# Tuning an antibody Fv against Giardia spb1

The target is the rRNA methyltransferase spb1 from Giardia intestinalis, possibly a single domain of it: MDFEARNKMSLSAVEKHNATLSTIQERLKNVFPDAKLIKVIDNTPPQSIGKGAHVTLQINCSDFKGLTLIRRHRLVSAVVDDLVESNRIHAISYLLSDK

The starting Fv, with VH and VL each numbered sequentially: VH: QVQLVQSGAEMKKPGASVKVSCKASGYTFTDHAIHWVRQAPGQGLEWMGWISPDSGKTNYAQKFQDWVTMTRDTSINTAYMELRLRSDDTAVYYCARPSGSLPVPAFADWGQGTLVTVSS VL: DIQMTQSPSFLSASVGDRVTITCRASQGVSIFLAWYQQKPGKAPKLLIYAAKRLARGVPSRFGGSGSGTEFTLTISSLQPEDFATYYCQQHLSSPRTFGPGTKVEIK

The two are predicted to dock like this:
């Protein structure tokens, strides 16, 4: 997002957006402490900032061994359900590995 | 100091509606969904659904679909639950929110409850 | 829907007793289980989240354990203020569901 585009939106919307990303990261670290990788990738289009984050959650964790893809998605999404319910997250994609 | 303060007790007849309010303070109202949970006398807790104060989007438990309407007014940090009442809807109605500081969304903050009595 | 059960439904205990309450889910809920304490006329109070973690301000005599389908709440030395009803709740799946409760009364 360039500087002029930021001037068209509330600073509190940008601050809330960044706080949401940090909250997701911190929670995933607490829930999956043995993960080799936890990465919150921000895919939010610039015009959608303030309308809920679009994120890809990338997690490499042995806790996923033996789980189906759908089950892995449920476990990760349950960490952030309240953020979806509050419209702080609008869309989630997953990159989940058992390594 | 998160507080959820609910409206007072109501007495209603079957077929009437009740609208219970839940006024939030001590946090940014639009940051957390408001959930509604009820408890019939001498019974356990029953989840009813949630509203997003930011978007106004709702999600209702199937049992309450078509009977409940959840709304909010962000100018006064207040959520509402309106229920079309039947004789078995006597209960204490609670609002609750998840804590943003927990790594999982458990209900850390609850209103004091609103008794709704339905009598003929 | 994930059904939650609790055992026992009721127990009578003395101050100082060790108390154990069991909660079972009809489907696996991983660690997404909470415990609440409720006293008559009061709202529920969160005790345990993520199956085993104490909520802020909760005394260390409370402990939670379990994962998947079977969970326990333990009170290591029951105090007078602990006589209440205890509910488990799963928050993995919608609808979120509570156990039927375990009432702890003075013997």
């Amino acid at each position: 997002m360039d500087f002029e585009a930021r001037n068209k939106m509330s600073l509190s919307a940008v601050e809330k957006h960044n706080a949401t990303l940090s909250t997701i990261q911190e929670r995933l670290k607490n829930v999956f402490p043995d993960a080799k990788l936890i990465k919150v990738i921000d895919n939010t289009p610039p015009q959608s900032i303030g309308k809920g984050a679009h994120v890809t959650l990338q997690i490499n964790c042995s806790d996923f061994k033996g789980l189906t893809l759908i089950r892995r998605h449920r476990l990760v999404s349950a960490v952030v359900d309240d953020l979806v319910e509050s419209n702080r997250i609008h869309a989630i994609s997953y990159l989940l590995s058992d390594k | 100091q998160v507080q959820l303060v609910q409206s007072g007790a109501e007495m209603k007849k079957p077929g009437a509606s009740v609208k219970v309010s839940c006024k939030a303070s001590g946090y940014t109202f639009t940051d957390h969904a408001i959930h509604w949970v009820r408890q019939a006398p001498g019974q356990g807790l029953e989840w009813m659904g949630w509203i997003s104060p930011d978007s106004g989007k709702t999600n209702y438990a199937q049992k309450f679909q078509d009977w409940v309407t959840m709304t909010r007014d962000t100018s006064i940090n207040t959520a509402y639950m309106e229920l079309r009442l039947r004789s078995d809807d006597t209960a204490v109605y609670y609002c609750a929110r998840p804590s943003g500081s927990l790594p999982v969304p458990a209900f850390a903050d609850w209103g004091q409850g609103t008794l709704v009595t339905v009598s003929s | 829907d994930i059904q939650m059960t609790q055992s026992p439904s009721f127990l009578s205990a003395s101050v100082g007793d060790r108390v154990t309450i069991t909660c079972r889910a009809s489907q696996g809920v991983s660690i997404f289980l909470a415990w609440y304490q409720q006293k008559p006329g009061k709202a529920p109070k969160l005790l345990i989240y993520a199956a085993k973690r104490l909520a802020r301000g909760v005394p260390s005599r409370f402990g939670g354990s379990g994962s998947g389908t079977e969970f326990t709440l333990t009170i290591s030395s029951l105090q007078p203020e602990d006589f209440a009803t205890y509910y488990c709740q799963q928050h993995l799946s919608s609808p979120r569901t509570f156990g039927p409760g375990t009432k702890v009364e003075i013997k």

All structures and effects described here are computed predictions rather than measurements, and real binding may differ.

## Step 1: VL L92->Y

VL L92, in CDR-L3, rests against target R74. In which direction does L92->Y push predicted binding?

Sharply upward, and this becomes the working design. The tyrosine keeps the contact and reaches target L75, while VL R53 gains a hydrogen bond to target N30. A larger side chain with some polarity may suit this partly charged helix surface better than leucine.

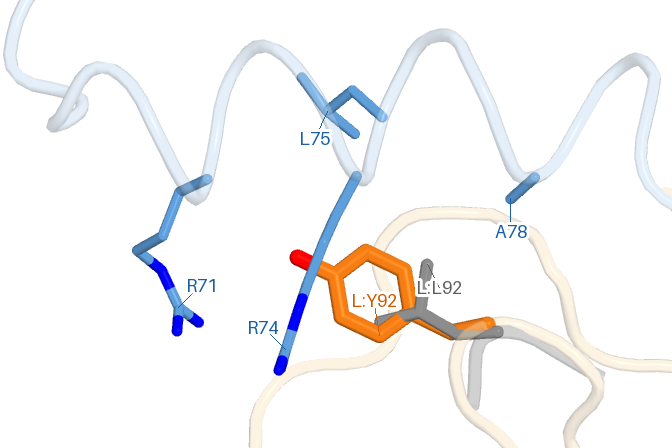
VL L92->Y, with the old side chain gray, the new one orange, and target R71, R74, L75 and A78 blue. Here and below, any dashes link polar atoms that lie close in one sampled model; the discussion ignores those that don't recur across predictions.

## Step 2: VH P103->A

VH P103, in CDR-H3, lies against target N30. Is the Fv a worse binder after P103->A than the working design?

Yes, it is predicted to bind far worse, so proline stays. Alanine still touches target N30, but the hydrogen bond from VL R53 to that residue disappears. Proline's rigid ring may hold the loop in a shape that supports neighbouring contacts.

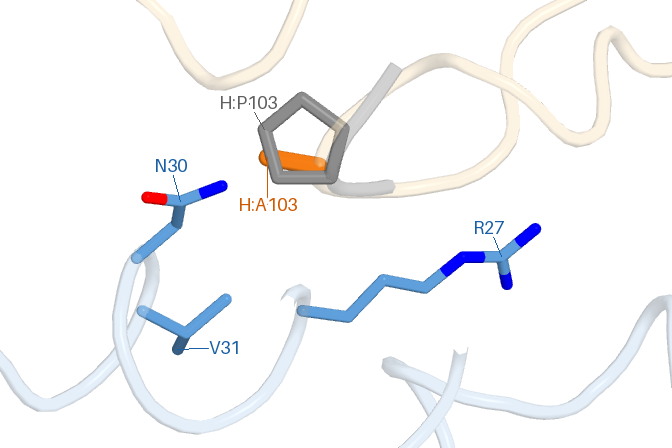
VH P103->A beside target R27, N30 and V31.

## Step 3: VH A33->L

VH A33, in CDR-H1, sits against target E85. Can you tell whether A33->L improves or worsens binding?

It greatly worsens predicted binding and is dropped. The variant cannot be placed reliably on the target, so its contacts are unknown. Leucine plausibly crowds the space where VH H35, W50 and S52 gather around target E85.

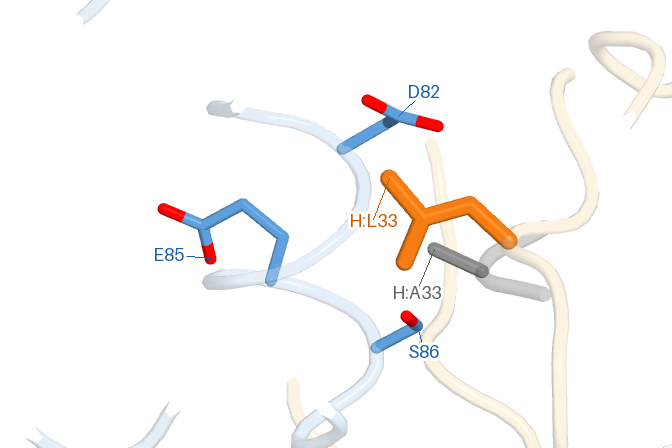
VH A33->L beside target D82, E85 and S86.

## Step 4: VL G28->L

VL G28, in CDR-L1, only grazes target R71. How does G28->L change affinity?

It probably lowers it, according to the model, and glycine is kept. Leucine makes no more than the same glancing contact, so the contacts do not explain the loss. A greasy side chain left exposed beside a charge may be unfavorable.

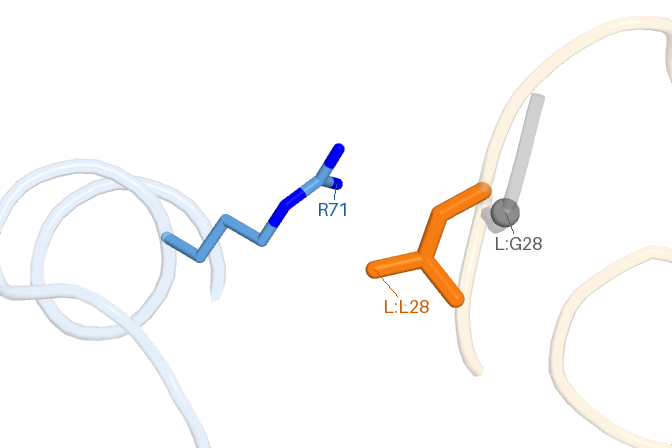
VL G28->L beside target R71.

## Step 5: VL Y92->Q

VL Y92 lies against target R74 and L75. Which way does Y92->Q move binding?

Upward in the prediction, so glutamine replaces tyrosine in the working design. It gives up target L75 but stays against target R74, adding hydrogen bonds that involve its own backbone and the arginine's. Well-placed polar bonding seems to be worth more here than aromatic bulk.

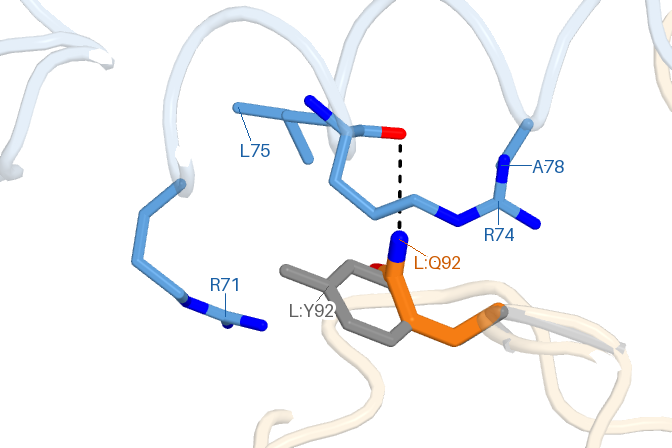
VL Y92->Q beside target R71, R74, L75 and A78.

## Step 6: VL I31->L

VL I31, in CDR-L1, has only marginal contact with target V31. Does I31->L leave a worse binder than the working design?

No, it is expected to bind about the same, and isoleucine stays. Leucine brushes target V31 just as lightly. With so little contact, moving a branch within a hydrophobic side chain probably matters little.

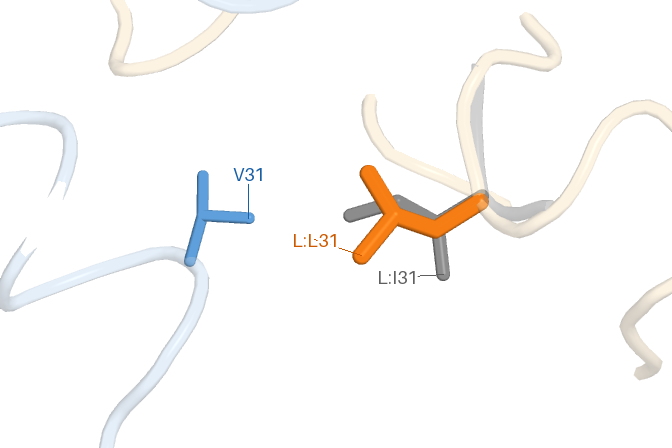
VL I31->L beside target V31.

## Step 7: VH P103->S and P105->F

In CDR-H3, VH P103 meets target N30 and VH P105 meets target D82. Would you say that P103->S with P105->F improves or worsens binding?

The pair worsens modelled binding severely, and both prolines stay. No dependable bound arrangement emerges. The loop may lose its shape, or phenylalanine may be too bulky beside the target helix, but this step cannot separate the two replacements.

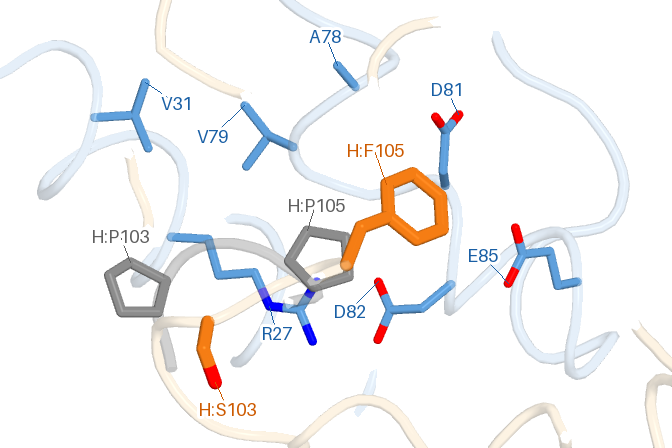
VH P103->S and P105->F laid onto the earlier design's pose, beside target R27, V31, A78, V79, D81, D82 and E85.

## Step 8: VH D54->E

VH D54, in CDR-H2, touches target N87 and hydrogen-bonds to it. What does D54->E do to affinity?

Predicted affinity is probably unchanged, and aspartate is retained. Glutamate touches target N87 without the hydrogen bond. VH S55 also loses contact with that residue, while VL I31 settles against target V31. Either these shifts offset each other or the bond to this target loop contributes little.

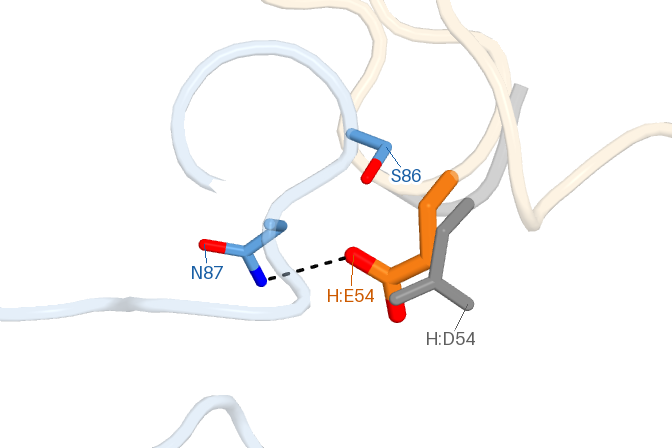
VH D54->E beside target S86 and N87.

## Step 9: VL S30->Y and S93->D

VL S30, in CDR-L1, scarcely reaches target L75, and VL S93, in CDR-L3, just brushes target R74. In which direction do S30->Y and S93->D together push binding?

Upward, the model predicts, and both enter the working design. The tyrosine lies against target F32, D63 and L75 and hydrogen-bonds to D63. The aspartate forms salt bridges with target R71 and R74. Elsewhere, VH P103 gains contact with target R27 and VL I31 with target V31, while VH S55 leaves target N87.

Both replacements make chemical sense: a ring covers a hydrophobic patch, and a negative charge meets positive ones. Because they arrive together, neither can take the credit alone.

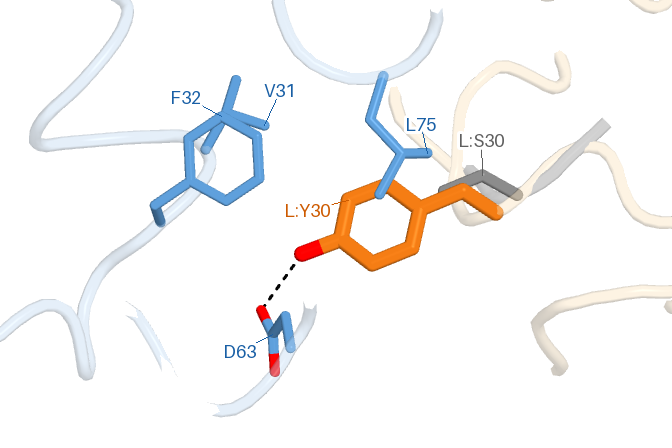
VL S30->Y beside target V31, F32, D63 and L75.

## Step 10: VL Y30->L and F32->P

VL Y30 contacts target F32, D63 and L75, while VL F32 covers target L75, A78 and V79. Is the Fv a worse binder after Y30->L and F32->P than the working design?

Yes, its computed binding is far worse, and neither is kept. Leucine retains only target L75, losing the hydrogen bond to target D63, and proline hardly reaches target A78. VH P103 also loses target R27.

VH P105 now touches target V79, and VL R96 forms salt bridges with target D81 and E85, but these gains do not compensate. Removing both rings likely uncovers the hydrophobic patch, and proline may also distort CDR-L1.

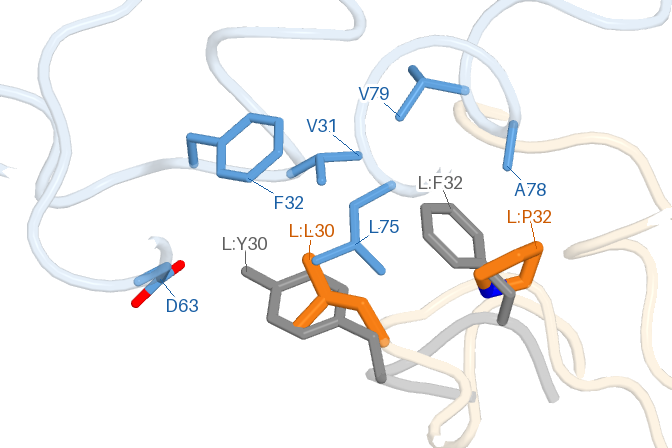
VL Y30->L and F32->P beside target V31, F32, D63, L75, A78 and V79.

## Step 11: VL F32->L

The ring of VL F32 spans target L75, A78 and V79 on one helix face. Can you tell whether F32->L helps or harms binding?

It harms predicted binding, so phenylalanine remains. Leucine reaches only target L75, and VL Q92 loses its hydrogen bond to the backbone of target R74. New contacts form from VH P105 to target V79, VL Y30 to target V31 and VL Q92 to target L75, but apparently cannot substitute for a broad ring.

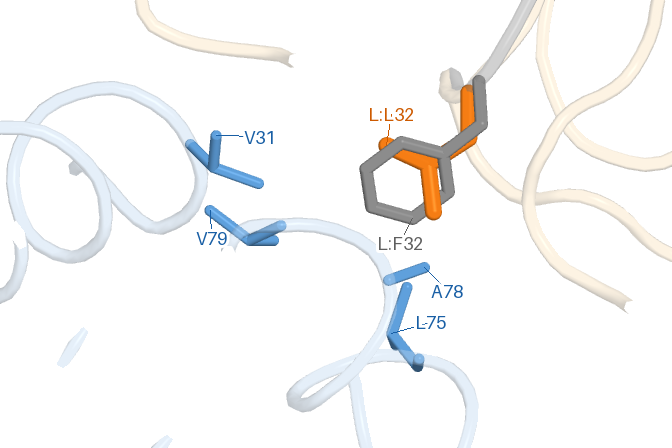
VL F32->L beside target V31, L75, A78 and V79.

## Step 12: VL G28->D

In the working design, the backbone of VL G28 hydrogen-bonds to target R71. How does G28->D change affinity?

It probably leaves modelled affinity unchanged, so glycine stays. Aspartate keeps the backbone bond, rests against target R71 and forms a salt bridge with it. VL Q92 also bonds to that arginine, and VL F32 touches target V31. However, VL D93 loses its own bridge to target R71, suggesting that one acid merely takes over from another.

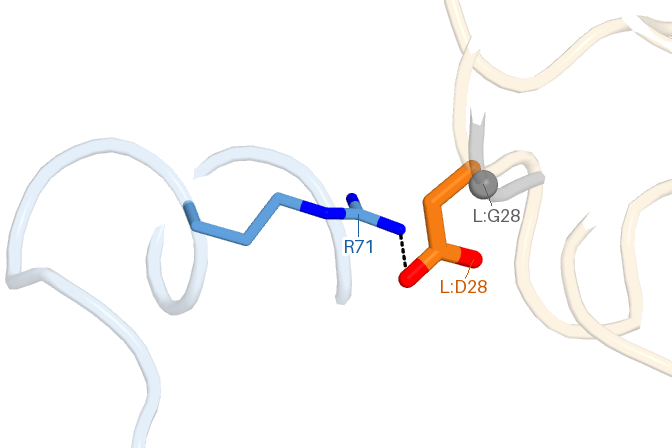
VL G28->D beside target R71.

## Step 13: VL R53->Y

VL R53, in CDR-L2, hydrogen-bonds to the side chain and backbone of target N30. Which way does R53->Y push binding?

Downward in the prediction, and arginine is kept. Tyrosine finds no lasting contact with the target, although VL F32 picks up target V31 and VL Q92 picks up target L75. Arginine's flexible reach and hydrogen-bond donors probably serve target N30 in a way the stiffer ring cannot.

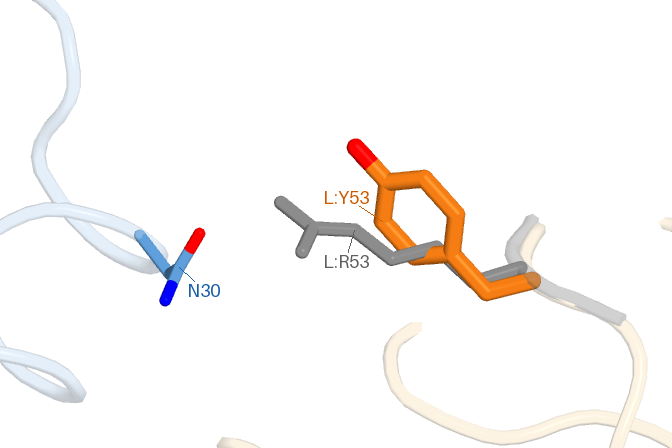
VL R53->Y beside target N30.

## Step 14: VL D93->E

VL D93 forms salt bridges with target R71 and R74. Does D93->E make a worse binder than the working design?

No, expected binding is about the same, and aspartate stays. Glutamate bridges only to target R74 but also lies against it. That added contact may offset the lost bridge, so either acid seems to fit.

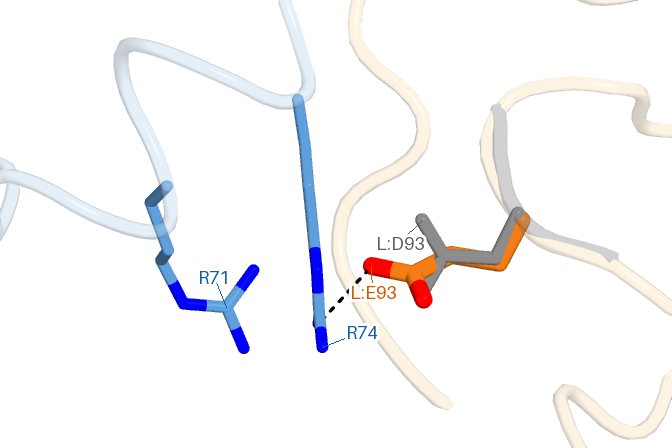
VL D93->E beside target R71 and R74.

## Step 15: VL F32->V

VL F32 sits over target L75, A78 and V79. Can you say whether F32->V improves or worsens binding?

It worsens predicted binding greatly and is discarded. Valine touches only target A78. VH P105 gains target V79 and VL R96 forms salt bridges with target D81 and E85, without rescuing the result. The decline from phenylalanine to leucine to valine suggests that this position needs reach as well as hydrophobicity.

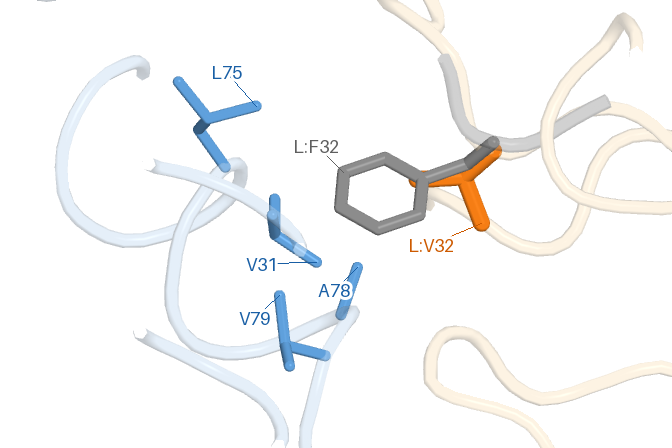
VL F32->V beside target V31, L75, A78 and V79.

## What this target wants

The best design carries VL S30->Y, L92->Q and S93->D and is predicted to bind far better than the start, with a confidently modelled interface: VH: QVQLVQSGAEMKKPGASVKVSCKASGYTFTDHAIHWVRQAPGQGLEWMGWISPDSGKTNYAQKFQDWVTMTRDTSINTAYMELRLRSDDTAVYYCARPSGSLPVPAFADWGQGTLVTVSS VL: DIQMTQSPSFLSASVGDRVTITCRASQGVYIFLAWYQQKPGKAPKLLIYAAKRLARGVPSRFGGSGSGTEFTLTISSLQPEDFATYYCQQHQDSPRTFGPGTKVEIK

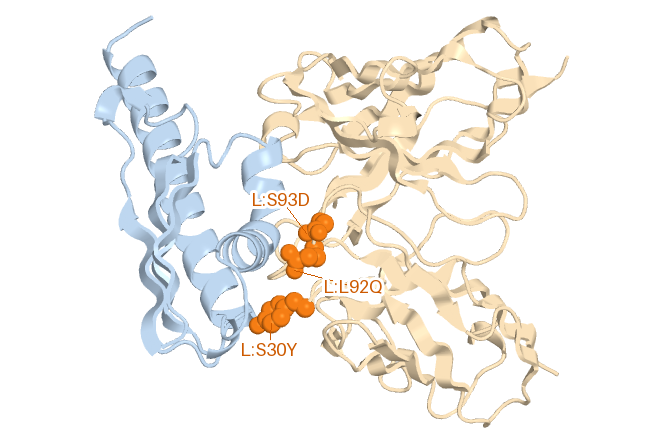
The whole final complex, with the target pale blue, the binder pale orange and side chains that differ from the start as orange spheres.

The predictions favor aromatic cover for the hydrophobic surface around target L75, with phenylalanine at VL 32 and tyrosine at VL 30. Beside target R71 and R74 they favor polar partners: glutamine at VL 92 and an acid at VL 93, although the gain from VL Y30 and D93 is seen only jointly. Target N30 is best served, among the options tried, by arginine at VL 53 and proline at VH 103.

On VH, the modelled interface also rests on a small A33, with H35, W50 and S52, around target E85. VH P98 and P105 meet target D82, and VH D31 pairs with target K16. Of these VH residues, only A33 is tested alone.

The predictions argue against shrinking VL F32, enlarging VH A33, replacing VH P103, putting tyrosine at VL 53 or putting leucine at VL 28. Conservative replacements at VL 31, VL 93 and VH 54 look neutral, and extra salt bridges are not expected to make up for lost hydrophobic cover.